# Mutating a minibinder against a Bacillota glyoxalase-domain protein

The target is a glyoxalase/fosfomycin resistance/dioxygenase domain-containing protein from Bacillota.

Target sequence: MKVERLDRLCIGVPDLEEGKAMFGRTMGLEFEFSGEATMPDGKKVKLAISNQGIELLEIPGKEIHFRSFHFKVDGIEKAAEEVRASGINIISEFKVGNMEEKVMDLFGLRAILIDYPGNDPAKAARGEE

Starting binder sequence: NELVKKREKLVKEIDKFEKSAKKSGKSGEEKEKEELLLMMLRMLEKVFEKLVKNGGPENPLAQKFMKIILKVMEYLLKKAKKIQ

This is the structural model for those sequences.
Amino acid sequence: MKVERLDRLCIGVPDLEEGKAMFGRTMGLEFEFSGEATMPDGKKVKLAISNQGIELLEIPGKEIHFRSFHFKVDGIEKAAEEVRASGINIISEFKVGNMEEKVMDLFGLRAILIDYPGNDPAKAARGEE
Amino acid sequence: NELVKKREKLVKEIDKFEKSAKKSGKSGEEKEKEELLLMMLRMLEKVFEKLVKNGGPENPLAQKFMKIILKVMEYLLKKAKKIQ
Repeated sequence: MKVERLDRLCIGVPDLEEGKAMFGRTMGLEFEFSGEATMPDGKKVKLAISNQGIELLEIPGKEIHFRSFHFKVDGIEKAAEEVRASGINIISEFKVGNMEEKVMDLFGLRAILIDYPGNDPAKAARGEE
Repeated sequence: NELVKKREKLVKEIDKFEKSAKKSGKSGEEKEKEELLLMMLRMLEKVFEKLVKNGGPENPLAQKFMKIILKVMEYLLKKAKKIQ
């Protein structure tokens, strides 16, 4: 399997705007994308993406917590085949803008294979090339 | 196993950072930054632990992700040392 990099860490936060402000003042992060995504169950969730490697997902009622790692791959269908051949389940699939994403149960961890053109995840989330 | 030994060294550094942060007496945004960095480092420690326990220290796929996690831990520890 060819993992190009850890594209970002996804952290759940109770309030997206407060989460963005906290990471901004403490770590100097900019969030070049803010928007909504439709989850596989049809629910809409608010998220923000920093090109510095952090994604925030709004989960009302829950304190800040780890959610997932996002690993950028070249050729997500081939990467998924290799992951399955290693005995790892792909448990769901979705898109955010131009980003194709497949969720794997990586030894009990939520890890997401992600494929999009270029190296600018906020741009990809906006559907831009 | 070299990845497990490297993890042990980084965990000792995380423990040092935690002890220093508890003694620092910082407040406001500086305190919040210390708490966030420590939280992220402990999350990565747990991720590595799961890769070893459930994947195995010699599993090639688990090792690929272990290497990535260690690089992120090293990066965050460098940031943590700058605020001490």

All structures and binding outcomes here are computed predictions, with no experimental measurements behind them.

## Design 1: Gly55Asn

Is the binder mutation Gly55Asn worth pursuing?

Prediction: No, it is expected to bind worse than the starting design, which remains the incumbent, or best design so far. Gly55 sits in a binder loop and only grazes target Phe107. Glycine may allow a turn that asparagine makes less easily, but the mutant cannot be placed reliably on the target, so contacts offer no explanation.

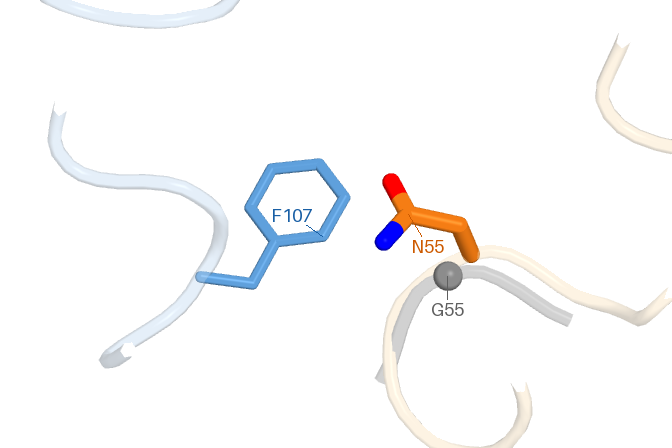
Gly55Asn near target Phe107, with the old side chain gray, the new one orange and target residues blue, as in every close-up. Dashes in these pictures mark polar contacts in a single prediction; the text goes by what most predictions agree on, which may be fewer bonds.

## Design 2: Phe65Tyr

Could you say whether Phe65Tyr is a favourable change?

Prediction: It is neutral for modelled binding and is not kept. Phe65, in binder helix 3, rests among target Met1, Val3, Phe71, Met104 and Leu106. Tyrosine loses Val3 but holds the others, suggesting that its ring can do much the same job in this background.

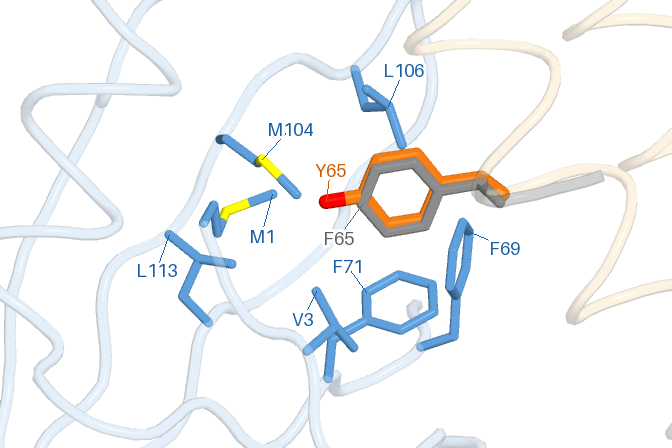
Phe65Tyr with target residues including Met1, Val3, Phe71, Met104 and Leu106.

## Design 3: Leu44Ile

Is the Leu44Ile version a better binder than the incumbent?

Prediction: Yes, it is predicted to be far better and becomes the incumbent. Either side chain at this helix 2 position meets target Phe69. Elsewhere, binder Met40 gains target Phe23, and binder Lys50 shifts from target Leu109 to Gly108. Isoleucine branches closer to the backbone and may seat the helix differently, though the contacts do not clearly explain so large a gain.

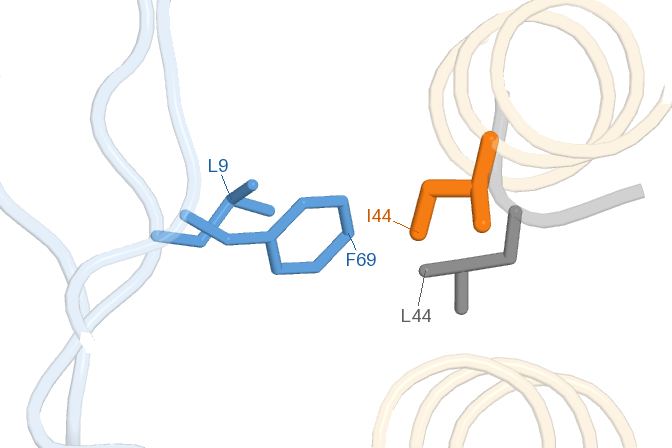
Leu44Ile with target Leu9 and Phe69.

## Design 4: Phe65Gln

Is binding impaired by Phe65Gln?

Prediction: Yes, computed binding is severely impaired, and the incumbent stays. Binder Phe65 now reaches target Leu113 as well as its earlier partners, whereas glutamine retains only target Phe71 and Leu106. Binder Lys64 also loses its hydrogen bond to the backbone of target Met1. A polar amide is probably a poor replacement for a broad ring in this hydrophobic patch.

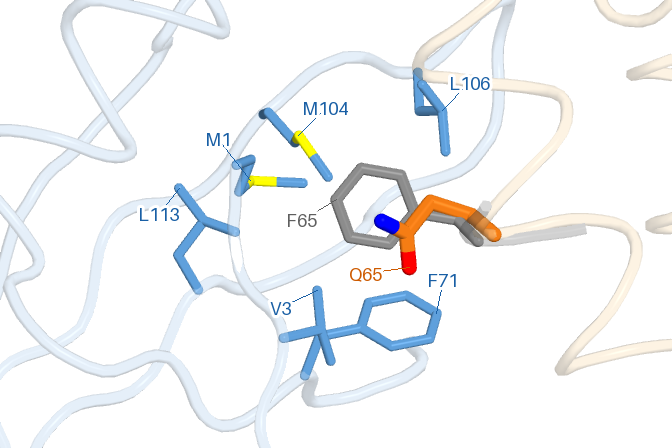
Phe65Gln with target Met1, Val3, Phe71, Met104, Leu106 and Leu113.

## Design 5: Phe65Tyr

Is Phe65Tyr worth pursuing on the present incumbent?

Prediction: No, this time it is predicted to bind far worse and is dropped. Tyrosine gives up target Val3 and Leu113, while binder Lys50 and Asn59 lose hydrogen bonds to the backbone of target Gly108 and Ser86, respectively. Since the mutation is neutral in the starting design, the fit that comes with Ile44 may leave less room for a hydroxyl.

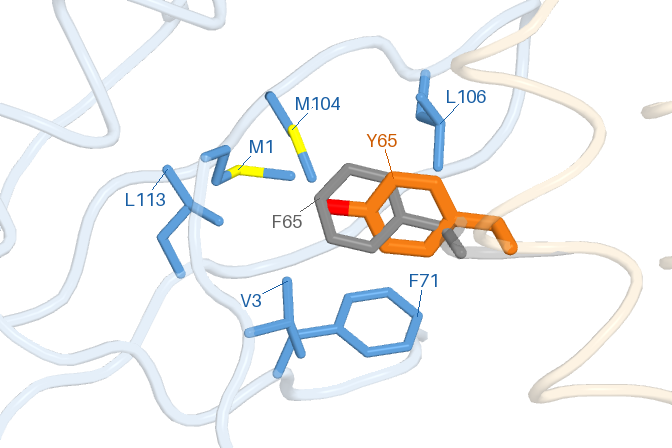
Phe65Tyr with target Met1, Val3, Phe71, Met104, Leu106 and Leu113.

## Design 6: Glu32Arg

Would Glu32Arg be favourable for binding the target?

Prediction: No, it is modelled as strongly unfavourable and is not kept. Glu32, in binder helix 2, forms a salt bridge with target Arg25 and lies against target Thr26. Arginine gives up both interactions and sets a positive charge beside Arg25, probably turning attraction into repulsion.

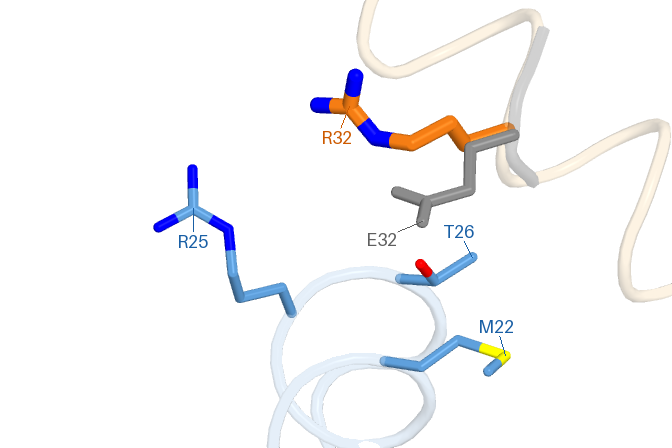
Glu32Arg with target Met22, Arg25 and Thr26.

## Design 7: Leu37Phe/Met40Glu/Ile69Thr

Does Leu37Phe/Met40Glu/Ile69Thr make a better binder than the incumbent?

Prediction: No, the expected result is a much poorer binder, so the incumbent stands. In binder helix 2, Phe37 meets target Thr26 instead of Met27. Glu40 also leaves target Met27, though it keeps Phe23 and hydrogen-bonds to Thr26. In helix 3, Ile69 contacts target Phe69 and Phe71, but threonine only skims Phe69. Reduced hydrophobic coverage is a plausible cause, with no single mutation isolated.

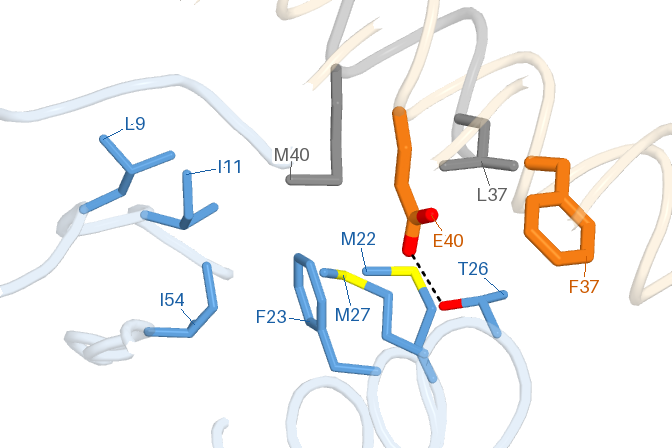
Met40Glu and Leu37Phe with target residues including Phe23, Thr26 and Met27.

## Design 8: Ile69Lys

Does Ile69Lys impair binding?

Prediction: Yes, predicted binding falls sharply, and Ile69 is retained. Lysine brings a charge to a binder position facing the rings of target Phe69 and Phe71, where burying it would probably be costly. No dependable bound arrangement emerges, so its contacts are unknown.

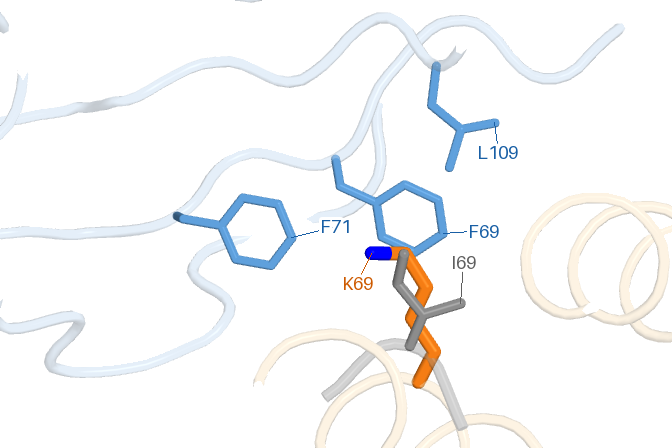
Ile69Lys with target Phe69, Phe71 and Leu109.

## Design 9: Ala62Lys

Is the Ala62Lys variant worth taking further?

Prediction: No, it is computed to bind far worse and is set aside. Both residues touch target Phe107 from helix 3. With lysine, however, binder Phe65 loses target Leu113 and binder Ile69 loses target Phe71. Despite new contacts elsewhere, the long, charged side chain may unsettle a helix that alanine lets sit close.

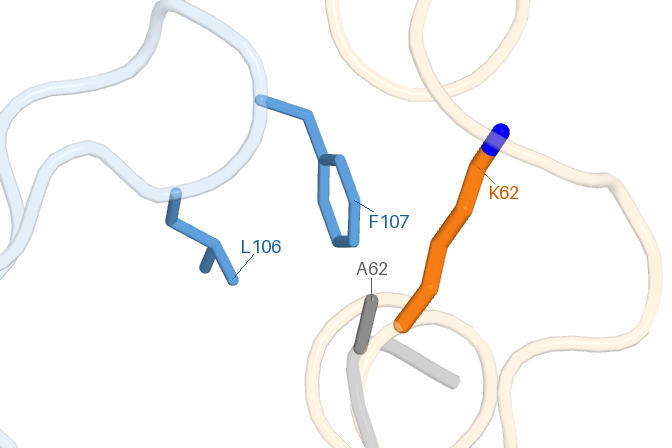
Ala62Lys with target Leu106 and Phe107.

## Design 10: Leu51Ile/Ala62Phe/Phe65Tyr

Could you tell me whether Leu51Ile/Ala62Phe/Phe65Tyr favours binding?

Prediction: No, it is predicted to be highly unfavourable, and the incumbent stays. Ile51, in binder helix 2, loses target Leu106. Binder Phe62 finds no stable partner where alanine touches target Phe107, and binder Tyr65 loses target Leu113. Phe65Tyr alone is already very costly in this background, so the effects of the other mutations remain unclear.

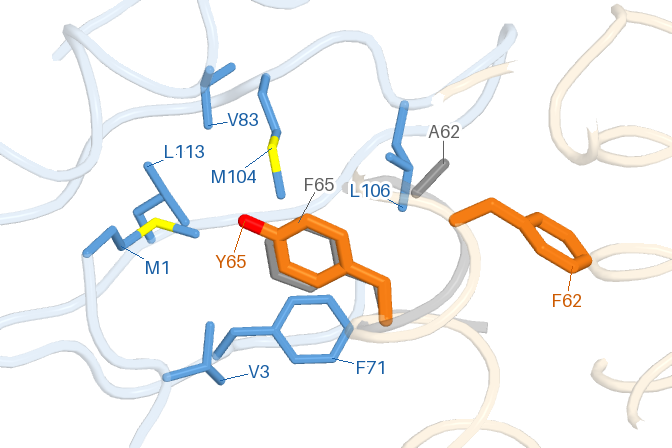
Phe65Tyr and Ala62Phe with target residues including Phe71, Met104, Leu106 and Leu113.

## Design 11: Glu32Arg/Leu36Met/Leu61Phe

Is the Glu32Arg/Leu36Met/Leu61Phe version better than the incumbent?

Prediction: No, it is modelled as a far poorer binder and is not kept. Met36, in helix 2, adds target Met22 and Thr26, while Phe61, in helix 3, adds target Glu82, Ile88 and Leu106. Yet binder Arg32 again faces target Arg25, and binder Asn59 loses its hydrogen bond to target Ser86. The charge reversal, harmful alone, may be enough to outweigh the broader packing.

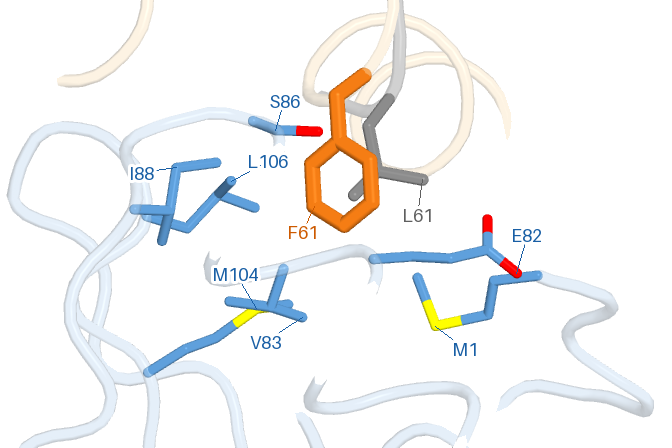
Leu61Phe with target residues including Glu82, Val83, Ser86 and Ile88.

## Design 12: Lys64Phe

Is binding weakened by Lys64Phe?

Prediction: Yes, it is expected to be much weaker, so Lys64 stays. This helix 3 lysine hydrogen-bonds to the backbone of target Met1. A phenyl ring cannot replace that bond and leans on target Val3, which binder Ile68 no longer reaches. Binder Phe65 and Ile69 also lose contacts, suggesting a disturbance along the helix.

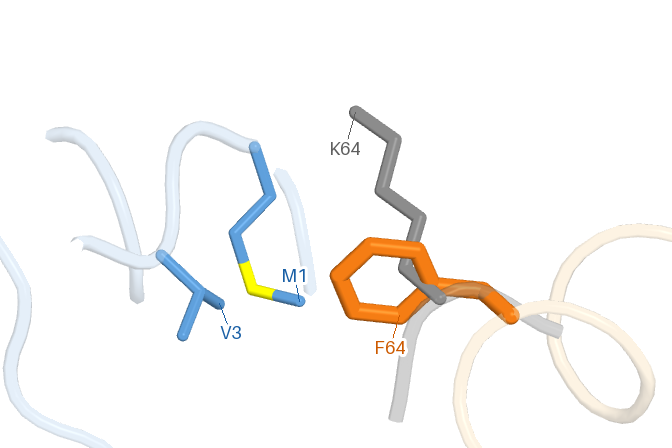
Lys64Phe with target Met1 and Val3.

## Design 13: Leu61Val

Is Leu61Val worth pursuing for binding?

Prediction: Yes, it is predicted to bind better, and it joins Leu44Ile in the incumbent. Valine keeps leucine's contacts with target Val83 and Ser86 and trades target Met1 for Ile88. Binder Lys64 gains a salt bridge with target Glu82, and binder Val72 reaches target Leu6, although binder Leu51 loses target Phe107. Branching near the backbone may help helix 3 settle against this surface.

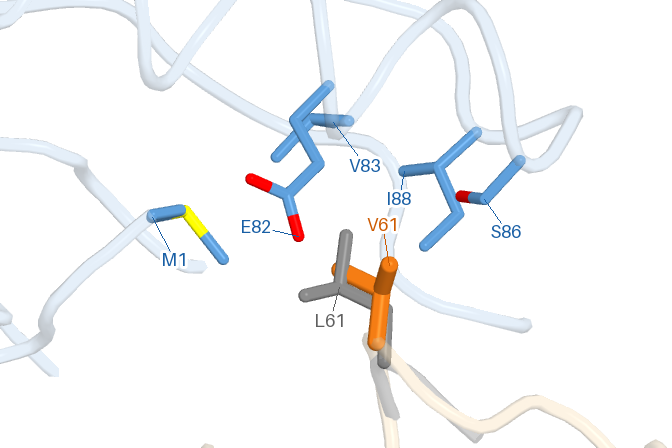
Leu61Val with target Met1, Glu82, Val83, Ser86 and Ile88.

## Design 14: Gly56Arg

Is Gly56Arg a favourable change?

Prediction: No, it is very unfavourable for computed binding and is dropped. Arginine in this binder loop lies against target Phe107, which glycine only brushes. However, binder Val61 loses target Val83, and the salt bridge from binder Lys64 to target Glu82 disappears. The loop may need glycine's flexibility to position the following helix.

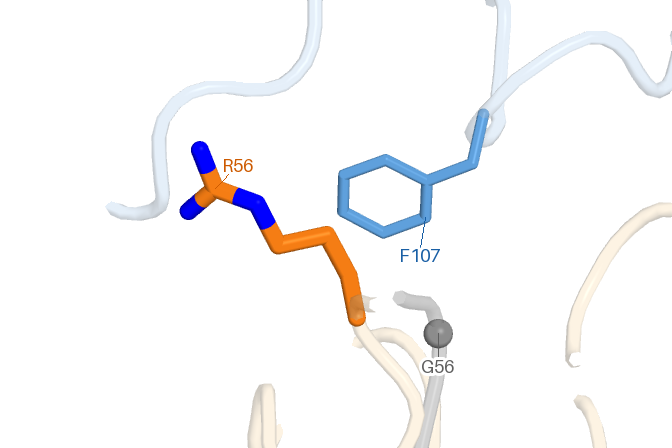
Gly56Arg with target Phe107.

## Design 15: Val47Ala/Leu51Met/Ile68His

Does the Val47Ala/Leu51Met/Ile68His version bind better than the incumbent?

Prediction: Yes, it is the better binder as modelled, and all three mutations are carried forward. In helix 2, Ala47 keeps valine's contacts with target Phe66, Phe69 and Leu109, while the flexible Met51 adds target Phe107. In helix 3, His68 keeps target Val3 and Phe71, exchanges Leu6 for Arg5, and makes a hydrogen bond to the Val3 backbone that isoleucine's side chain cannot. Any of these could contribute, as none is tested alone.

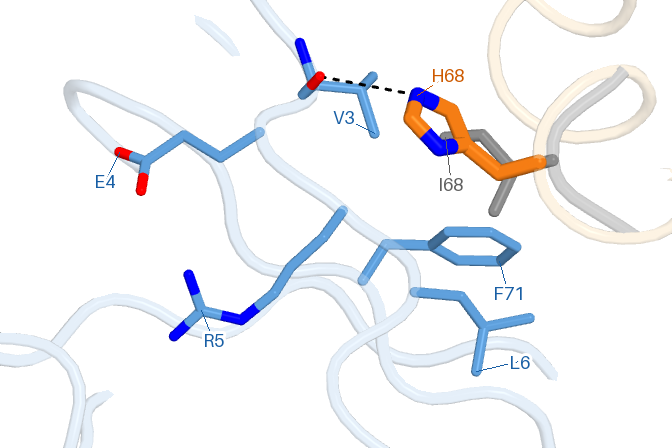
Ile68His with target Val3, Glu4, Arg5, Leu6 and Phe71.

## Design 16: Val61Ile

Is binding impaired by Val61Ile?

Prediction: No, predicted binding is preserved, but without a gain the incumbent keeps Val61. Isoleucine holds target Val83 and Ser86 and adds Met1 and Ile88, while binder Lys64 loses its salt bridge with target Glu82. These changes may offset each other, leaving both beta-branched residues acceptable.

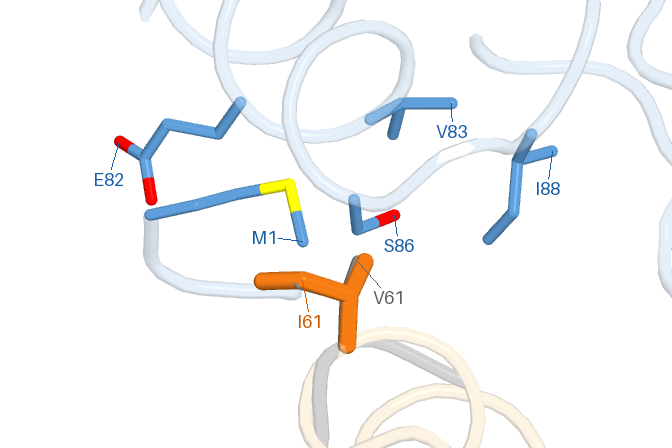
Val61Ile with target Met1, Glu82, Val83, Ser86 and Ile88.

## Design 17: Glu29Asp

Is the Glu29Asp variant worth pursuing?

Prediction: Not for binding, which is expected to be about unchanged, so the incumbent stays. Glu29, in binder helix 2, rests against target Arg25, whereas the shorter aspartate scarcely reaches target Arg25 and Thr26. Close contact here seems dispensable, at least while the negative charge remains.

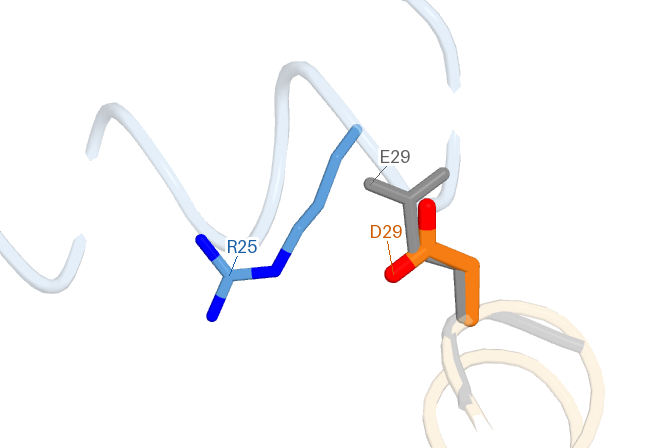
Glu29Asp with target Arg25.

## Design 18: Ile44Glu/Ala47Leu/Phe65Met

Could you say whether Ile44Glu/Ala47Leu/Phe65Met is favourable for binding?

Prediction: No, it is computed to be strongly unfavourable and is not kept. Binder Glu44 loses target Leu9 and puts a charge beside target Phe69, which binder Leu47 no longer touches. Binder Met65 gives up target Met1, Val83 and Leu113. Charge burial and the missing ring are plausible causes, but their effects cannot be separated.

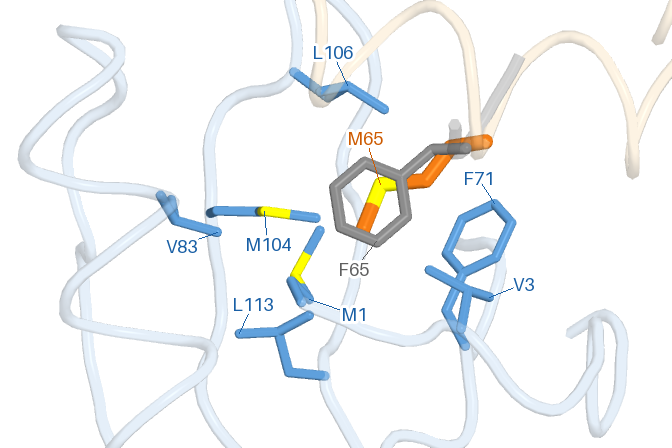
Phe65Met with target Met1, Val3, Phe71, Val83, Met104, Leu106 and Leu113.

## What does this target want from a binder?

The best design overall carries Leu44Ile/Val47Ala/Leu51Met/Leu61Val/Ile68His. It is predicted to bind far better than the start, with a confidently modelled interface.

Final binder sequence: NELVKKREKLVKEIDKFEKSAKKSGKSGEEKEKEELLLMMLRMIEKAFEKMVKNGGPENPVAQKFMKHILKVMEYLLKKAKKIQ

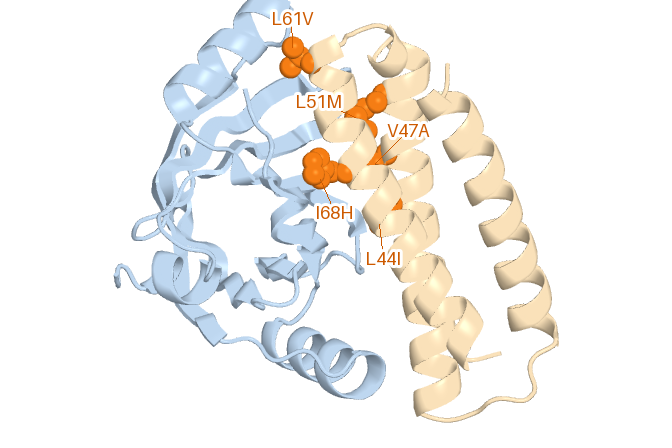
The final complex, with the target pale blue, the binder pale orange and side chains that differ from the start as orange spheres.

The predictions favour a closely fitted hydrophobic face on binder helices 2 and 3. They prefer Ile44 against target Leu9 and Phe69, Ile69 against target Phe69 and Phe71, and Phe65 in the patch around target Phe71, Met104 and Leu106. Binder position 61 suits valine or isoleucine, and position 62 does best as a small alanine. Binder Ala47, Met51 and His68 are supported only as a group.

Around this face, the predictions favour complementary polar partners: binder Glu32 opposite target Arg25, and binder Lys64 within reach of target Glu82 and the Met1 backbone. They also favour keeping glycine at binder loop positions 55 and 56.

They argue against a positive charge at binder position 32, lysine at 62 or 69, and phenylalanine at 64. At 65, they disfavour glutamine and, once Ile44 is present, even tyrosine. Bulkier residues can add contacts in designs whose predicted binding falls, so shape and charge appear to be better guides than the extent of contact alone.